# Fitting a nanobody to a Staphylococcus epidermidis DUF7659 protein

The surface this nanobody covers is a largely hydrophobic patch of short strands and loops, rich in glycine and phenylalanine and bordered by helices. It belongs to the target, a DUF7659 family protein from Staphylococcus epidermidis.

Target sequence: MEKTIAEMKERHREEINNLPMAFAFNNKQLQEGLEKLSASKDEVVGIGAGGFMKKEDVHLLNDTLLRHEKELKLLKNN

Starting nanobody: QVQLVETGGGLVQAGGSLRLSCAASGRSISIFFMAWFRQAPGTEREFVALILYYGRTFYADSVKGRFVISRDNDKNMAYLQMNSLKSEDTAIYYCGADTLSVGPYEGVSEAMAYWGQGTQVTVSS

Computed backbone of the complex, before any changes:
Amino acid sequence: MEKTIAEMKERHREEINNLPMAFAFNNKQLQEGLEKLSASKDEVVGIGAGGFMKKEDVHLLNDTLLRHEKELKLLKNN
Amino acid sequence: QVQLVETGGGLVQAGGSLRLSCAASGRSISIFFMAWFRQAPGTEREFVALILYYGRTFYADSVKGRFVISRDNDKNMAYLQMNSLKSEDTAIYYCGADTLSVGPYEGVSEAMAYWGQGTQVTVSS
């Protein structure tokens, strides 16, 4: 575990950014995103800002956010 | 809600640089995805850049390597650094904001929940 909040937030940032997500603002980007995720349009959910991910992968986002919250509390409380 | 105001637009020579700012008020941007879009006369608004609230960035192919999106959550600001400007970059630039929320995917028709009023960028030869 990191020694500073700043170091921990940097790792948390990278972990969120590496989740299996795609972003699309036109149909070309949508097709590219669906190919990247190996998904059809019926298999995804929206996550805001033109973003989407596979329904089966949503638990990865939720679990990561919960873990990040717990890790920050542990570092702040020692 | 959040209000967004763009500044920093103007006239610039081709090859030049310009930095746009997006000031947010009403709420902290720390939980927002921030983006820049642009619109030239007679065209649809097009995506330029997106920054996730955790810092990951995405760019349209046409600006990749020339534009840099950034944010300063303490100042409640987002920025677009535009380098090596070309005449085809001439447009009204809009700041947009949205939050993380899981829901039905509705397609590409609605990109951002909040928009600024825009700032004009004109690149002359």

Numbering runs sequentially along each chain, not by an antibody scheme. Of the nanobody's three binding loops, CDR3 lies along the target's Val45–Gly48 strand, CDR1 meets target Gly48 and Ala49, and CDR2 reaches target Phe23 and the helix carrying Arg13.

Every structure here, and every gain, loss or tie, is computed rather than measured. Each mutant is built on and compared with the reference, the best design so far.

## 1. Position 105

Does tyrosine 105 to asparagine loosen the binder's hold?

Result: Yes, the predicted hold is far weaker.

Binder Tyr105 rests against target Leu30, Lys41, Val44, Val45, Gly46 and Phe52. With asparagine, the nanobody cannot be placed reliably. A small polar side chain probably cannot replace that broad ring.

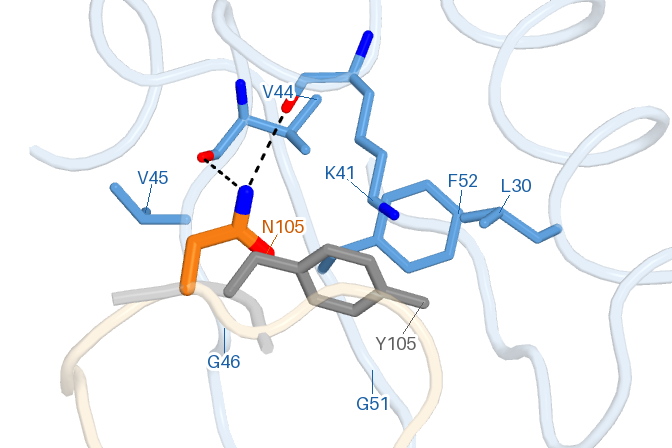
Tyrosine 105 (old, gray) to asparagine (new, orange), with target residues including Leu30, Val45 and Phe52 in blue. These views use one predicted model apiece and draw its polar contacts as dashes; the description keeps to bonds found in a majority of the models.

## 2. Position 102

Is binding worse or better with valine 102 to isoleucine?

Result: Neither; predicted binding is about the same.

Both side chains touch target Val45 and Val58. The extra carbon finds no new partner, and valine stays.

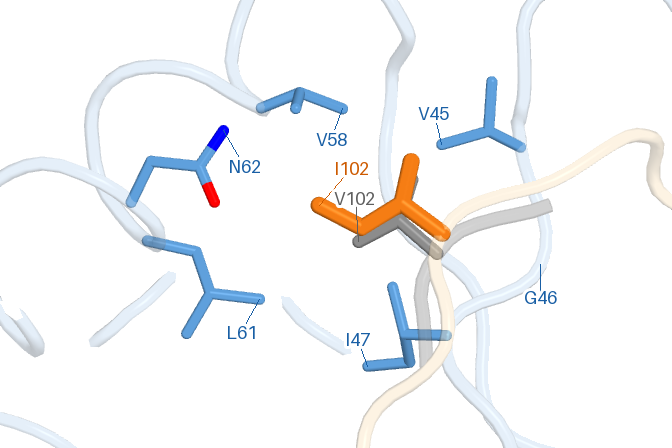
Valine 102 to isoleucine, near target Val45 and Val58.

## 3. Position 108

What should we expect from valine 108 to threonine?

Result: Probably nothing, according to the prediction.

Threonine keeps valine's contacts with target Phe25, Asn26 and Leu30 and adds Ala24, while binder Tyr54 gains a backbone hydrogen bond to target Arg13. Some polarity seems tolerated here, but the reference stands.

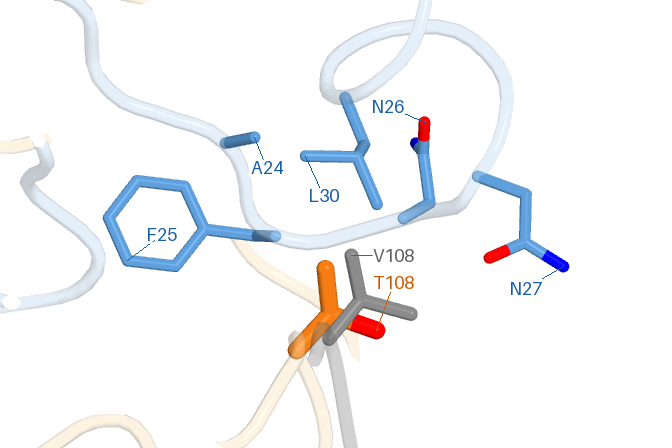
Valine 108 to threonine, near target Phe25, Asn26 and Leu30.

## 4. Position 111

Is the alanine 111 to tryptophan mutant a worse binder than the reference?

Result: No, it is predicted to be roughly equivalent.

Alanine has no steady target contact, and even tryptophan only grazes target Ala49. The substitution is not kept.

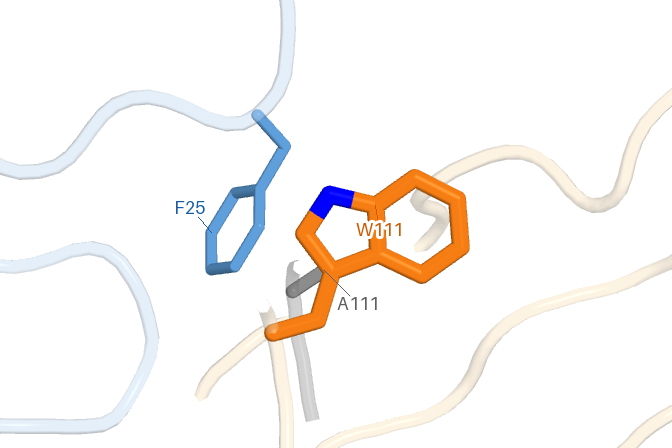
Alanine 111 to tryptophan, with target Phe25.

## 5. Positions 50, 52 and 54

Would we anticipate weaker binding from leucine 50 to aspartate, leucine 52 to valine and tyrosine 54 to phenylalanine?

Result: Yes, weaker binding is predicted.

Binder Leu50 covers target Phe23 and Phe25, whereas aspartate reaches only Phe25. Binder residue 52 still meets target Phe23, and residue 54 keeps target Arg13 but trades Ile16 for His12. A charge beside aromatic rings is a plausible cost, though no substitution is tested alone.

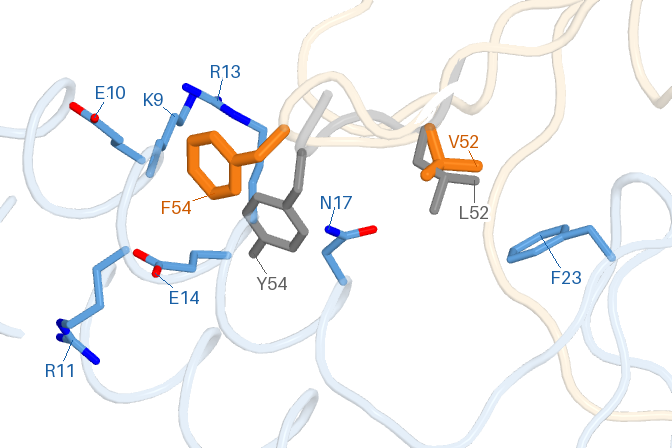
Tyrosine 54 to phenylalanine and leucine 52 to valine, with the old binder overlaid on the new pose, near target Arg13, Asn17 and Phe23.

## 6. Positions 33, 98 and 103

Is combining phenylalanine 33 to tryptophan, aspartate 98 to glutamate and glycine 103 to proline an upgrade?

Result: No, a large predicted downgrade.

In the reference, binder Phe33 and Asp98 lie against target Gly48 and Ala49, and binder Gly103 shares a backbone hydrogen bond with target Gly46. The mutant has no dependable binding geometry. Larger side chains may crowd the site, and proline restricts the backbone and lacks an amide hydrogen, so any of the three could contribute.

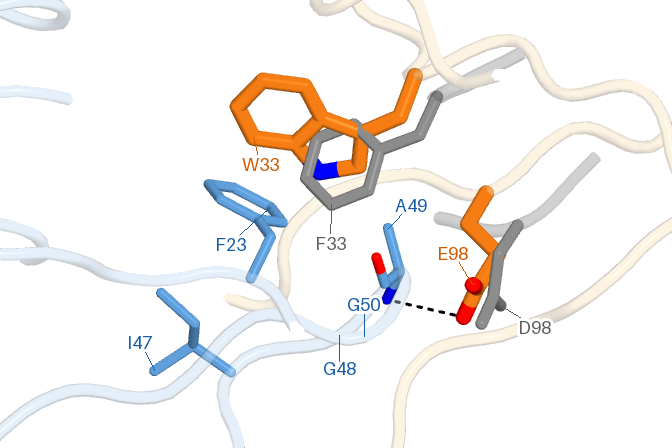
Phenylalanine 33 to tryptophan and aspartate 98 to glutamate, near target Gly48 and Ala49.

## 7. Position 106

Does glutamate 106 to lysine reduce the binder's grip?

Result: No, the predicted grip becomes firmer.

Neither residue touches the target steadily, so contacts do not explain the gain. Reversing the charge might help at longer range. Lys106 joins the reference.

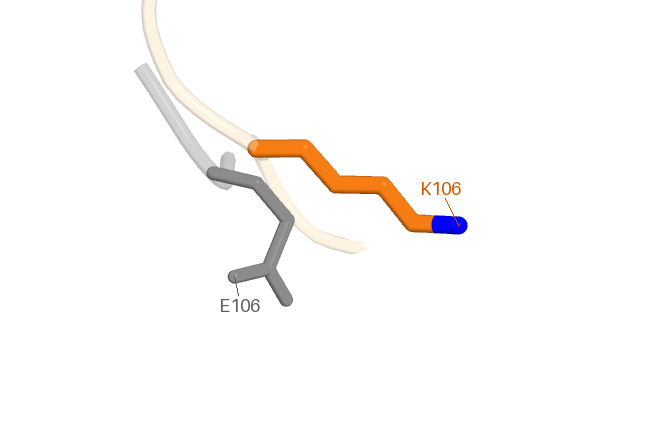
Glutamate 106 to lysine, with no target residue close enough to draw.

## 8. Positions 103, 105 and 111

Is binding worse or better with glycine 103 to histidine, tyrosine 105 to glutamine and alanine 111 to aspartate?

Result: Far worse, by prediction.

Binder His103 preserves the backbone bond to target Gly46, but Gln105 and Asp111 make no lasting target contact. Other contacts rearrange, and binder Asp61 loses its salt bridge to target Lys28. Losing the tyrosine ring is a likely contributor, given mutant 1.

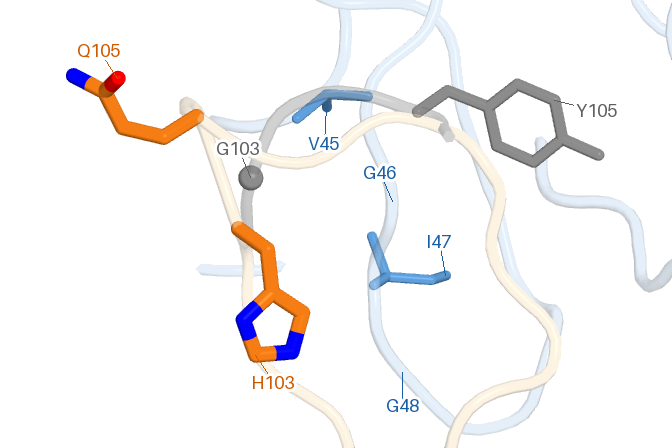
Tyrosine 105 to glutamine and glycine 103 to histidine, with the old binder overlaid on the new pose, along target Val45 to Gly48.

## 9. Position 98

What would aspartate 98 to valine do to binding strength, if anything?

Result: It is predicted to strengthen binding greatly.

Valine gives up aspartate's hydrogen bond to the backbone of target Ala49 but still sits against that residue. Binder Leu50 and Val108 now reach it too, and binder Phe58 gains target Phe25, although some contacts go, including the salt bridge from binder Asp61. Burying a charge here probably costs more than the hydrogen bond repays. Val98 is carried forward.

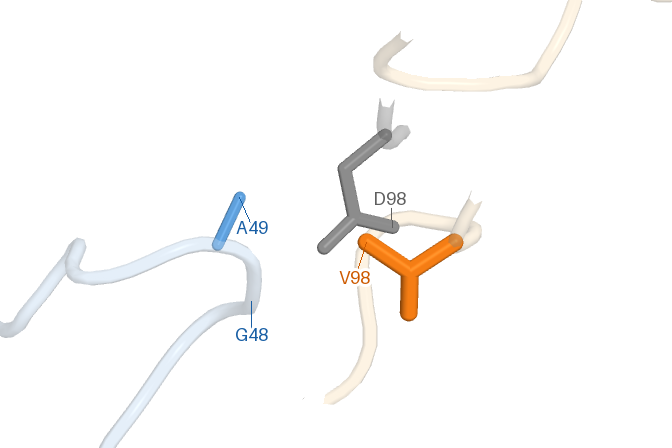
Aspartate 98 to valine, beside target Gly48 and Ala49.

## 10. Position 98

Does the valine 98 to isoleucine mutant bind worse than the reference?

Result: Yes, its computed binding is far worse.

Isoleucine touches target Gly48 as well as Ala49. Binder Leu100 picks up target Ile47, while binder Val108 loses target Ala49. These small shifts hardly explain the drop, but space against the target's backbone may be too tight for another carbon.

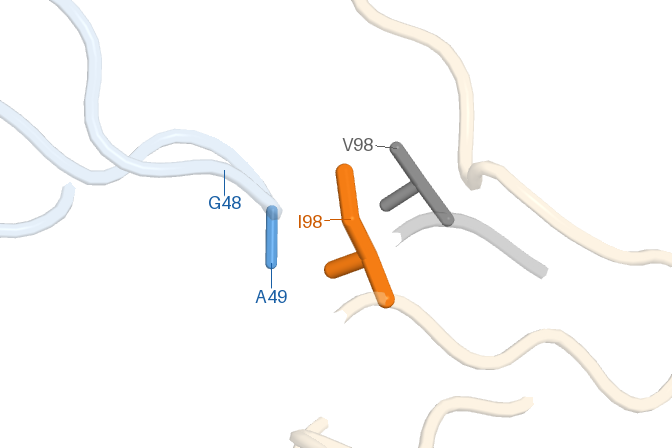
Valine 98 to isoleucine, beside target Gly48 and Ala49.

## 11. Positions 50, 56 and 100

Should we anticipate poorer binding from leucine 50 to phenylalanine, arginine 56 to leucine and leucine 100 to phenylalanine?

Result: Yes, much weaker binding is expected.

Binder residue 50 keeps its partners, Leu56 settles against target Asn17, which arginine only brushes, and Phe100 adds target Ile47 to Leu61 and Leu65. Binder Val108 again loses target Ala49. The rings may crowd the interface, but the contacts identify no clear cause.

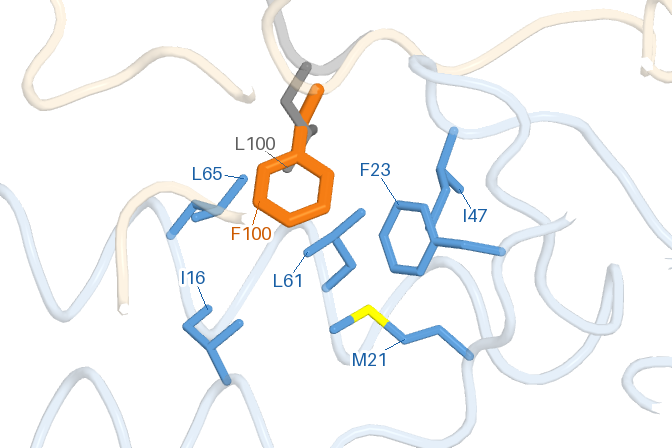
Leucine 100 to phenylalanine, near target Ile47, Leu61 and Leu65.

## 12. Positions 53, 108 and 111

Do tyrosine 53 to phenylalanine, valine 108 to proline and alanine 111 to serine make an upgrade?

Result: No, more of a predicted sidegrade.

Either ring at binder position 53 only skims target Ile16 and Leu65. Proline keeps target Phe25 and swaps Ala49 for Gly50, while serine meets target Gly48 and hydrogen bonds to the Ala49 backbone. The set brings no net benefit and is dropped.

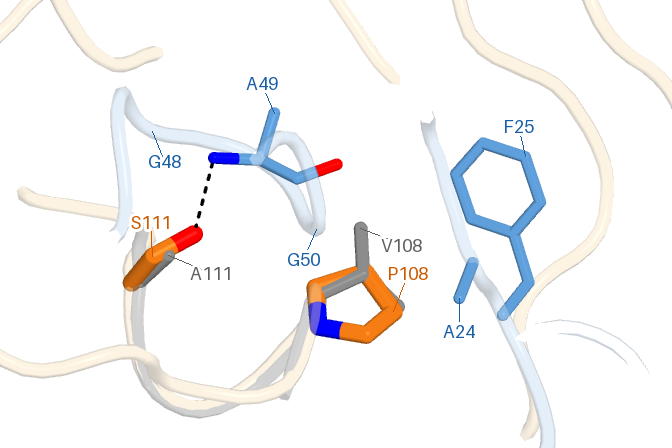
Valine 108 to proline and alanine 111 to serine, near target Phe25, Ala49 and Gly50.

## 13. Position 103

Does glycine 103 to asparagine weaken the hold on the target?

Result: Yes, the modelled hold is greatly reduced.

Glycine bonds backbone to backbone with target Gly46, and with asparagine no convincing complex emerges. Histidine retains that bond in mutant 8, so a side chain is not impossible, but glycine's size and flexibility probably suit this close approach best.

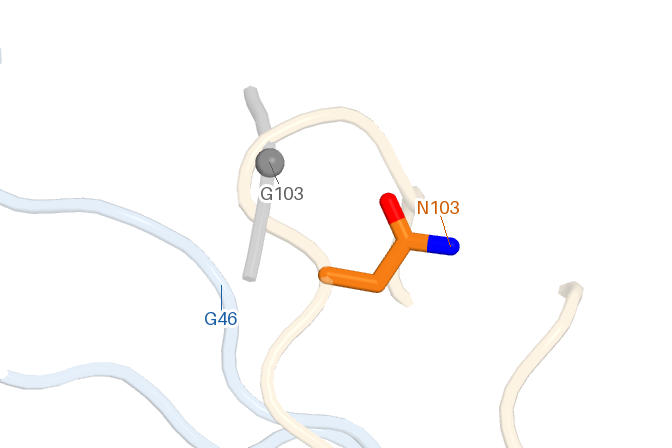
Glycine 103 to asparagine, beside target Gly46.

## 14. Positions 54, 56 and 108

Is binding worse or better with tyrosine 54 to tryptophan, arginine 56 to lysine and valine 108 to alanine?

Result: Better, as predicted for the three together.

Tryptophan retains tyrosine's contacts with target Arg13 and Ile16 and a hydrogen bond to Asn17, and it also reaches Met21. Lysine only brushes target Asn17, and alanine keeps target Phe25 but loses Ala49. The larger ring may help, though its share cannot be separated. All three enter the reference.

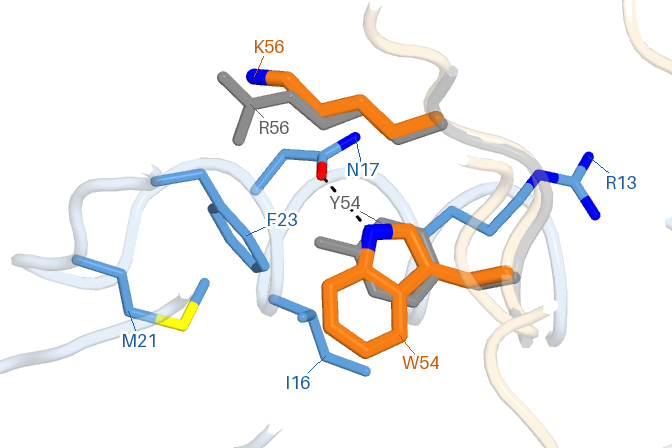
Tyrosine 54 to tryptophan and arginine 56 to lysine, near target Arg13, Ile16, Asn17 and Met21.

## 15. Position 101

What effect should serine 101 to phenylalanine have?

Result: Probably none; computed binding is about level.

The backbone hydrogen bond to target Ile47 survives, and the ring adds contact with target Gly48. This position seems to work mainly through its backbone. Serine stays.

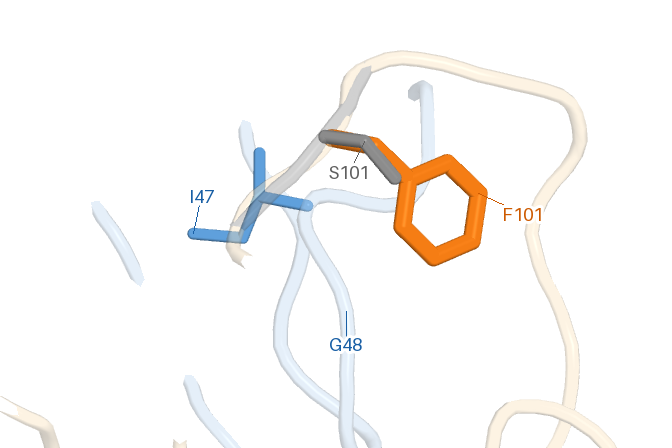
Serine 101 to phenylalanine, beside target Ile47 and Gly48.

## 16. Position 104

Is the proline 104 to leucine mutant worse at binding than the reference?

Result: No, the two are comparable in the prediction.

Both residues make only glancing contact with target Gly46, which may be why the swap matters little. Proline remains.

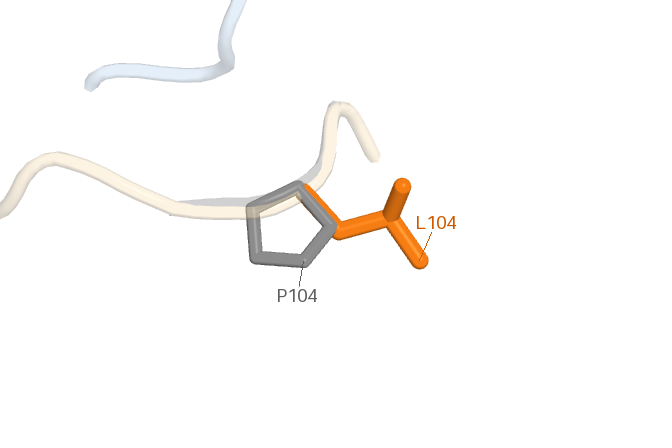
Proline 104 to leucine, with no target residue close enough to draw.

## What this target wants from a binder

The best design is mutant 14, which carries Trp54, Lys56, Val98, Lys106 and Ala108. Its interface is modelled with confidence, and its predicted binding is far better than that of the starting nanobody.

Final sequence: QVQLVETGGGLVQAGGSLRLSCAASGRSISIFFMAWFRQAPGTEREFVALILYWGKTFYADSVKGRFVISRDNDKNMAYLQMNSLKSEDTAIYYCGAVTLSVGPYKGASEAMAYWGQGTQVTVSS

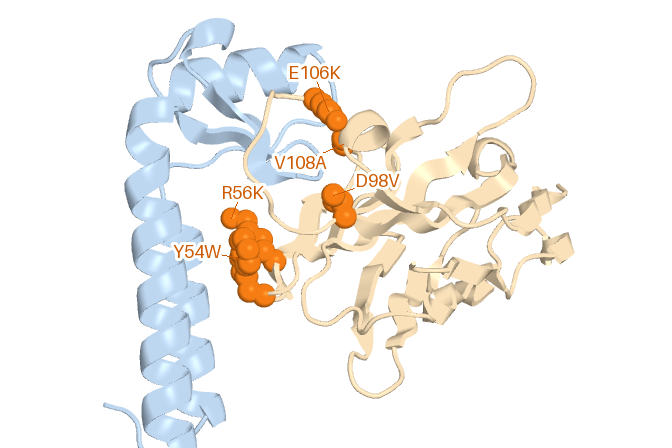
The final complex, with the target pale blue, the binder pale orange and side chains that differ from the start as orange spheres.

The predictions favor a CDR3 that pairs closely with the target's strand, through backbone bonds from binder residues 101 and 103 to target Ile47 and Gly46. They prefer glycine at binder position 103, tyrosine at 105 over target Leu30 and Phe52, and a compact, uncharged valine at 98 against target Ala49. Lysine is favored over glutamate at binder position 106, despite making no steady contact.

Around that core, the favored design covers target Phe23 and Phe25 with the binder's hydrophobic Phe47, Leu50, Leu52 and Phe58, and lays Trp54 against the target's helix. Binder positions 101, 102, 104, 108 and 111 each tolerate some change.

The predictions argue against replacing binder Gly103, shrinking Tyr105 to a polar amide, or putting negative charge or extra bulk at 98. Combinations that alter Leu50 also fare poorly. On this surface, a close fit appears to matter more than additional contacts.